# Side-chain changes in a nanobody against a blue copper domain protein

The target was a blue (type 1) copper domain-containing protein from a Nitrosopumilales archaeon.

Target sequence: MDGSSEQGMPDYDPDVANVPKGHVVEWTNNDSMVHTVTSSIDFGETFDSGLLNSGEKFLISTNDLSLGAYEYMCIVHPWMVSTLVVEE

Starting nanobody, numbered sequentially along the chain: QVQLQESGGGLVQAGGSLRLSCAVSGIISSEAFMYWYRQAPGKQRELVAIIMPNGRIKYADSAKGRFTISRDNTKNTVYLQMDNLKPEDTAVYYCNAIRDRISYWGQGTQVTVSS

Folding the sequences together gives this model.
């Protein structure tokens, strides 16, 4: 997370993550409030962590993703967006 | 002007049911993220349920299996059906909407569950 609108300690870093296909990406909620990692265009059909409490983790496997950019958001704070780029 | 008005709160015995309503005006509820939150005395406000513009729904762990969020687009109204209520569900329940990066809140409705 980039720290949400209310928090000063973001876990969502960087705003754009470039990851080789086949790698696992780990996301950790280091904020005190609940967040999600939810694919934006389809409201989570591609990937969706569900509600993550403070300290909880979500892993995204890029083996099942096509090459390209995947915008994602926190559905609790939907103005908070970032991008995962799956590349060669 | 965007307004969210909650209703349906009250006193109910443990094991009972209540249906909360959030009447929405000024925006179309099916174009917004719609939420129910609650806040018990001395506790932080916590998320209960979300219904997204495409109709996908998420529940907090405390609500799963007992609470149901729904939306009636003809009335521009969002509901929270609360079943098998427990004293720990006692709180002020708030409706919240987010559209176009703007957050709107209702005034809240008190739910009190007696043992």
């Amino acid at each position: 997370m980039d720290g949400s609108s209310e928090q000063g300690m973001p876990d969502y870093d960087p705003d754009v993550a470039n990851v080789p296909k086949g790698h696992v990406v780990e996301w950790t909620n280091n904020d005190s409030m609940v967040h999600t990692v939810t694919s934006s265009i389809d409201f989570g059909e591609t990937f969706d962590s569900g509600l993550l409490n403070s300290g909880e983790k979500f892993l995204i496997s890029t083996n099942d993703l096509s090459l390209g950019a995947y915008e994602y958001m926190c559905i609790v704070h939907p103005w908070m967006v970032s991008t995962l780029v799956v590349e060669e | 002007q965007v307004q969210l008005q909650e209703s349906g709160g009250g006193l109910v015995q443990a094991g009972g049911s209540l249906r909360l309503s959030c009447a929405v005006s000024g925006i179309i509820s099916s174009e917004a993220f719609m939420y129910w939150y609650r806040q018990a005395p001395g506790k932080q406000r916590e998320l209960v349920a979300i219904i997204m513009p495409n109709g996908r729904i998420k529940y907090a762990d405390s609500a799963k299996g007992r609470f149901t969020i729904s939306r009636d687009n003809t009335k521009n109204t969002v509901y929270l059906q609360m079943d098998n209520l427990k004293p720990e569900d006692t709180a002020v329940y708030y409706c919240n909407a987010i559209r176009d990066r703007i957050s709107y809140w209702g005034q809240g409705t008190q739910v009190t569950v007696s043992s």

All structures and changes in binding were predicted by computation, not measured in the laboratory.

## 1. M to L at position 52

Predicted affinity for the target improved after the change from M to L at position 52, in CDR2. Leucine lay against target F43 and I75, as methionine had, and binder R56 gained a contact with target G44. The branched, less flexible side chain may have fitted the same hydrophobic patch more readily. This variant became the running best.

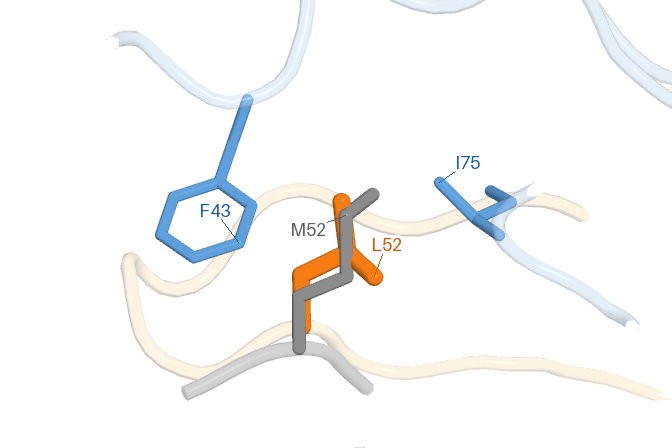
M to L at position 52 beside target F43 and I75, with the old side chain gray, the new one orange and target residues blue. Dashes in these pictures mark polar contacts in a single prediction; the description keeps to bonds found in a majority of the models.

## 2. Y to W at position 35

Per the model, Y to W at position 35, in CDR1, probably impaired recognition severely. Tyrosine had formed a hydrogen bond to the backbone of target I75, whereas the variant could not be placed reliably. Tryptophan lacks the hydroxyl and may also have been too bulky. The change was dropped.

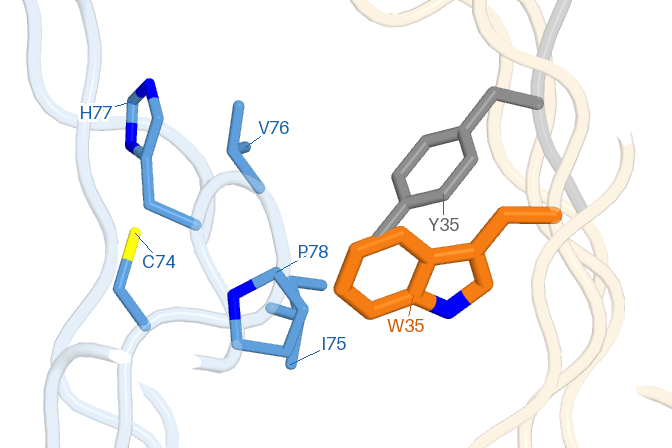
Y to W at position 35, with target residues C74 through P78.

## 3. R to Q at position 56

The variant with R to Q at position 56, set against the running best, was predicted to bind about equally well. Glutamine kept this CDR2 residue's hydrogen bond to the backbone of target F43, but lost the salt bridge to D48 and the packing against F43 and G44. New contacts from binder Y35 to target V76, and from binder L47 to target V34, may have compensated. Arginine was retained.

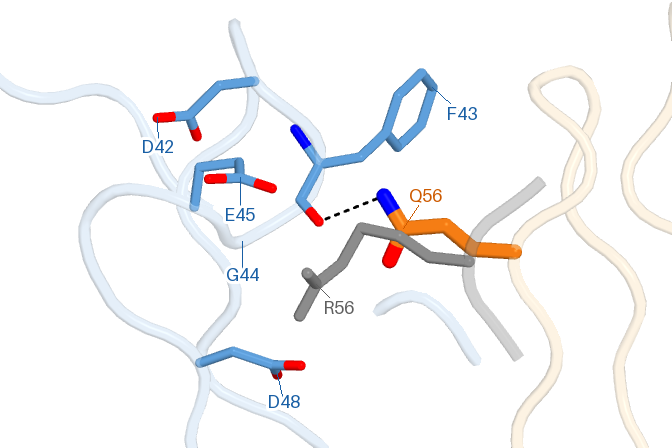
R to Q at position 56, with target F43, G44 and D48.

## 4. F to V at position 33

When F was changed to V at position 33, in CDR1, computed affinity fell. The aromatic ring had spanned target F43, M73, I75 and P78, while valine only grazed F43 and I75. Binder R56 and I98 also lost packing, although N54 gained a hydrogen bond. Valine was probably too short to cover this hydrophobic surface, and phenylalanine stayed.

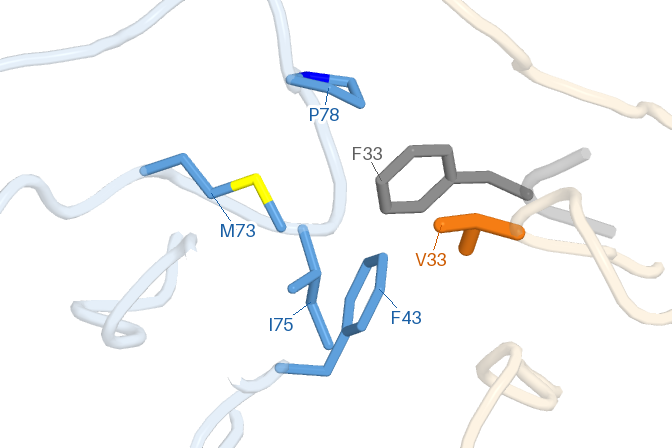
F to V at position 33, with target F43, M73, I75 and P78.

## 5. P to I at position 53

Predicted affinity was sharply reduced after P to I at position 53, in CDR2. Proline had rested against target F43, and no dependable arrangement emerged with isoleucine. Since both are nonpolar, the loss may have reflected proline's ability to hold a loop in shape. Proline was kept.

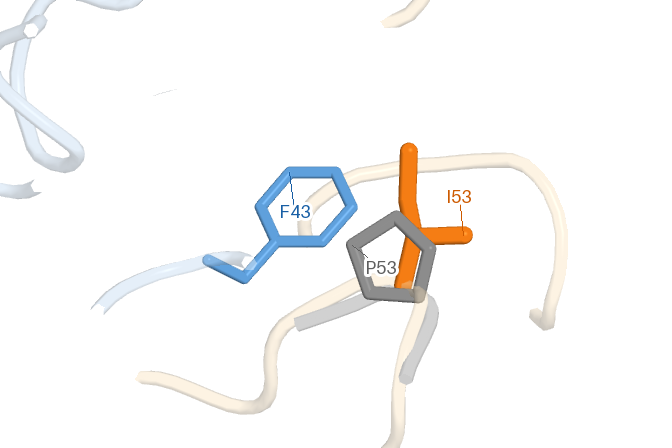
P to I at position 53, with target F43.

## 6. Y to L at position 35 and N to H at position 54

According to the model, Y to L at position 35 together with N to H at position 54 probably weakened recognition greatly. Tyrosine had bonded to the backbone of target I75, and the CDR2 asparagine had touched target F43. The new complex was too uncertain to interpret, and neither change could be blamed alone. Both were discarded.

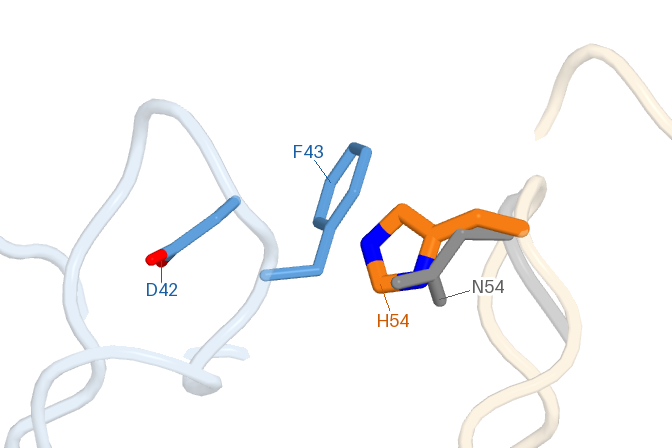
N to H at position 54, laid onto the earlier design's pose, with target D42 and F43.

## 7. N to F at position 54

The variant with N to F at position 54 was a weaker predicted binder than the running best. Asparagine had contacted target F43. A second aromatic ring could in principle stack there, but the variant had no trustworthy placement to show this. The loop may have preferred a small polar residue, and asparagine remained.

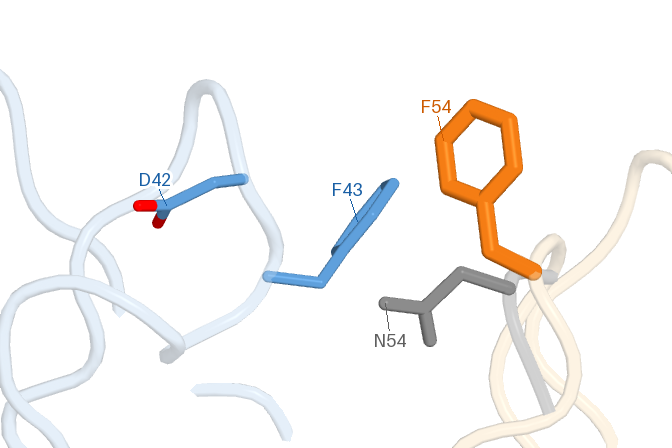
N to F at position 54, with target D42 and F43.

## 8. Y to R at position 35

With Y changed to R at position 35, modelled affinity fell steeply. The variant's position on the target was unresolved, so nothing could be identified as replacing tyrosine's bond to target I75. A charged group was plausibly a poor match for the nonpolar side chains nearby. The running best stood.

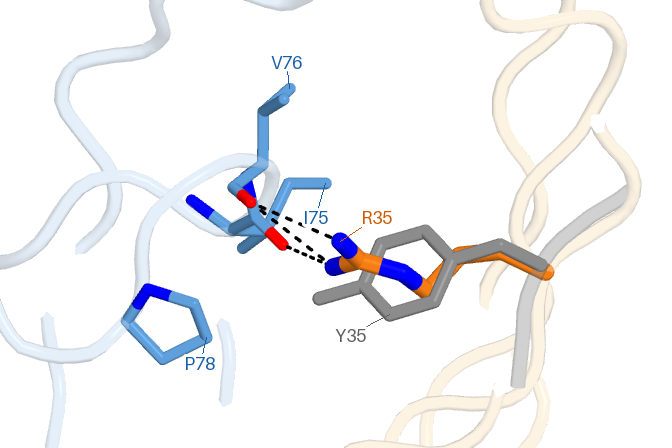
Y to R at position 35, with target I75, V76 and P78.

## 9. Y to M at position 35 and K to M at position 58

Computed affinity improved after Y to M at position 35 combined with K to M at position 58. Binder M35 packed against target I75 in place of the backbone hydrogen bond, which was therefore dispensable in this setting. In CDR2, M58 exchanged lysine's salt bridge to target D48 and contact with I75 for packing against G50 and L51.

Elsewhere, binder R101 gained a salt bridge to target E71, binder F33 traded target P78 for T38, and binder N54 and R56 each lost an interaction with target F43. Flexible nonpolar side chains may have let the interface resettle, but neither change could be credited alone. Both entered the running best.

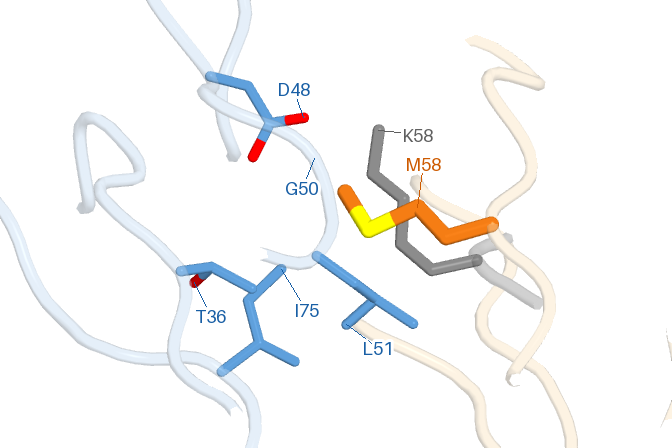
K to M at position 58, with target D48, G50, L51 and I75.

## 10. M to R at position 58

Per the model, M to R at position 58 probably did great harm to recognition. Methionine had lain against target G50 and L51, and the arginine variant found no convincing placement. Despite the nearby negative charge of target D48, the large guanidinium group may not have fitted. The change was rejected.

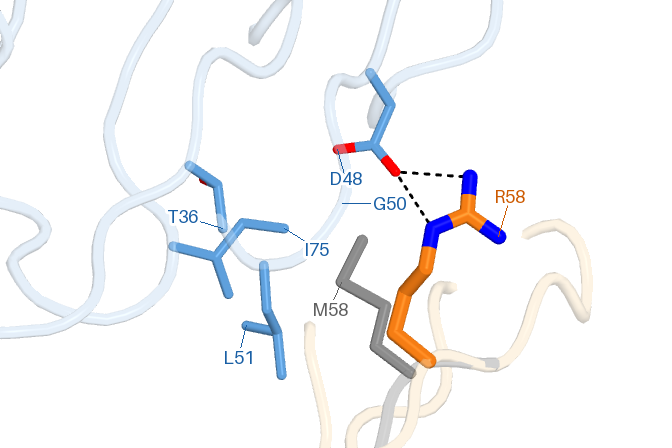
M to R at position 58, with target D48, G50 and L51.

## 11. M to Q at position 58

Set against the running best, the variant with M to Q at position 58 was a roughly equivalent binder in the prediction. Glutamine met target G50 and L51 just as methionine had, suggesting that a polar side chain of similar size could serve here. It was not carried forward.

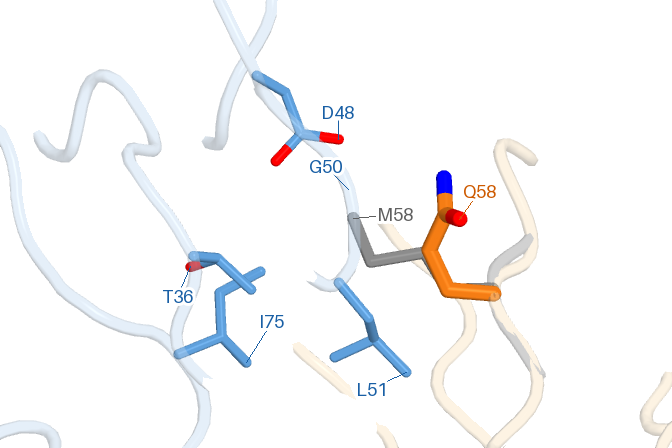
M to Q at position 58, with target D48, G50 and L51.

## 12. R to H at position 56

When R was changed to H at position 56, expected affinity fell. Arginine had formed a salt bridge with target D48, which the shorter, mostly neutral histidine scarcely reached. Glutamine had been tolerated earlier, but binder K58 was then also available to pair with D48, so arginine may have mattered more once that lysine was gone. Arginine stayed.

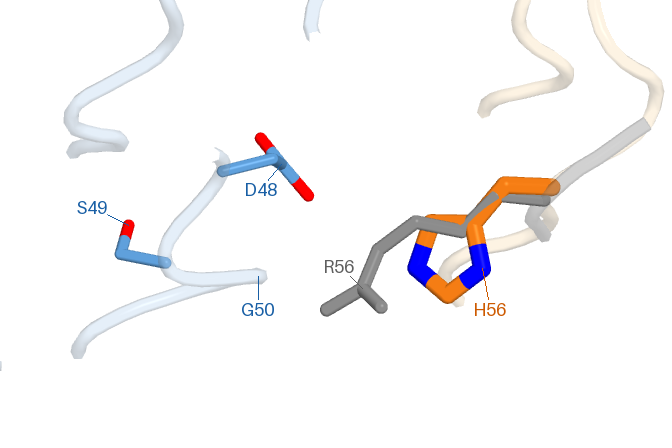
R to H at position 56, with target D48, S49 and G50.

## 13. L to K at position 52

Predicted affinity was greatly reduced after L to K at position 52. By this stage leucine only brushed target F43, G44, D48 and I75, whereas lysine made a hydrogen bond to the F43 backbone and a salt bridge with D48. These gains did not explain the result, though stripping water from a charge beside a hydrophobic patch may have cost more than the bonds returned. Leucine was retained.

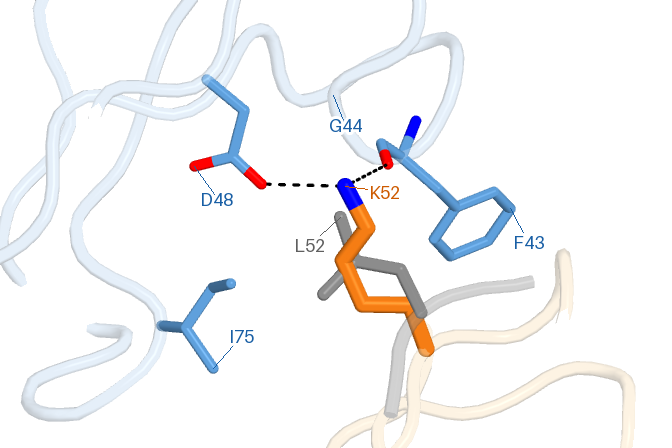
L to K at position 52, with target F43, G44, D48 and I75.

## 14. M to H at position 58

The model indicated that M to H at position 58 probably enhanced recognition greatly. Histidine preserved the packing against target G50 and L51 and added a hydrogen bond to D48, which neither methionine nor glutamine had made. Its compact ring apparently suited both the nonpolar surface and the neighboring carboxylate. This variant became the running best.

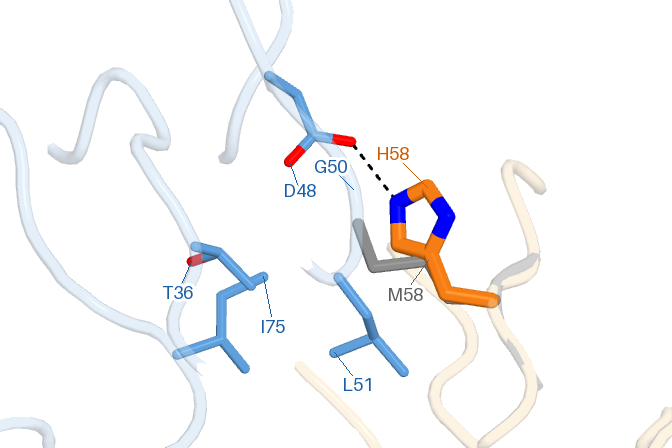
M to H at position 58, with target D48, G50 and L51.

## 15. R to L at position 101

The variant with R to L at position 101, in CDR3, was predicted to bind about as well as the running best. Leucine lost the salt bridge to target E71, kept contact with V81 and added one with M73. Nonpolar packing seemed to offset the lost charge pair. The change was not adopted.

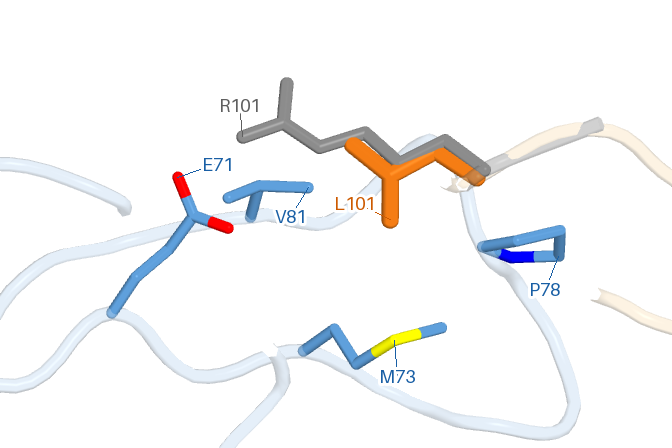
R to L at position 101, with target E71, M73 and V81.

## 16. F to M at position 33 and R to L at position 101

When F to M at position 33 and R to L at position 101 were introduced together, computed affinity fell sharply. Phenylalanine had covered target T38, F43, M73 and I75, but methionine reached only F43 and P78. Leucine also lay against target P78, without arginine's contacts to E71 and V81. Binder M35 lost target I75, while binder L52 and N54 gained contacts around target F43.

Because the change at position 101 had been neutral alone, losing the aromatic ring was the likelier cause, though a joint effect remained possible. Neither change was kept.

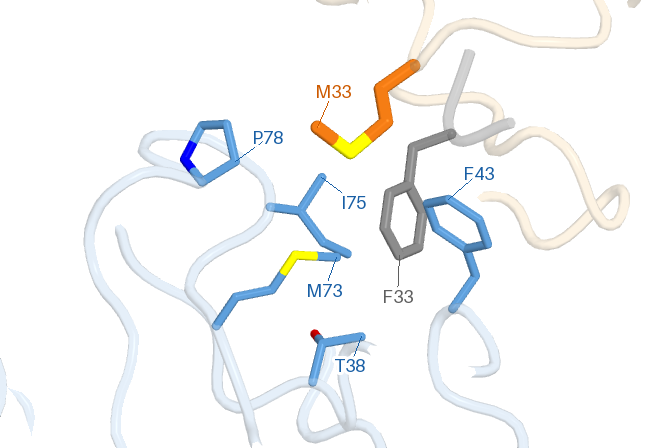
F to M at position 33, with target T38, F43, M73, I75 and P78.

## What the target wanted from a binder

The best design overall was variant 14, predicted to bind far better than the start, with moderate confidence in its interface. It carried Y to M at position 35, M to L at position 52 and K to H at position 58.

Final sequence: QVQLQESGGGLVQAGGSLRLSCAVSGIISSEAFMMWYRQAPGKQRELVAIILPNGRIHYADSAKGRFTISRDNTKNTVYLQMDNLKPEDTAVYYCNAIRDRISYWGQGTQVTVSS

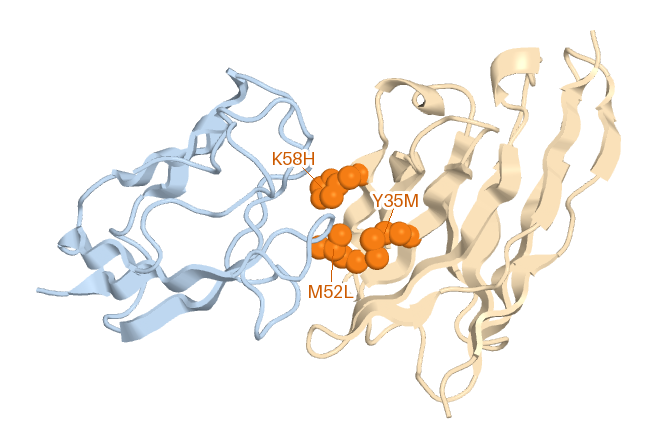
The final complex, with the target pale blue, the binder pale orange and side chains that differ from the start as orange spheres.

The predictions favored nonpolar cover for the patch around target F43 and I75: an aromatic ring at binder position 33, leucine at 52 and proline at 53. Position 35 accepted tyrosine, or methionine when introduced alongside the change at 58. Binder L47, I50 and I98 contacted target L51, I75 and P78, respectively, but were never varied.

Beside this patch, the predictions favored well-placed polar groups. Histidine at 58 combined packing with a hydrogen bond to target D48, arginine at 56 paired with the same aspartate, and asparagine at 54 bonded to target E45. Position 101 accommodated either a salt bridge or nonpolar packing.

The predictions disfavored valine at 33, tryptophan at 35, isoleucine at 53, phenylalanine at 54 and histidine at 56. Arginine at 35 or 58 and lysine at 52 were also changes to avoid, even where an acidic partner lay close by.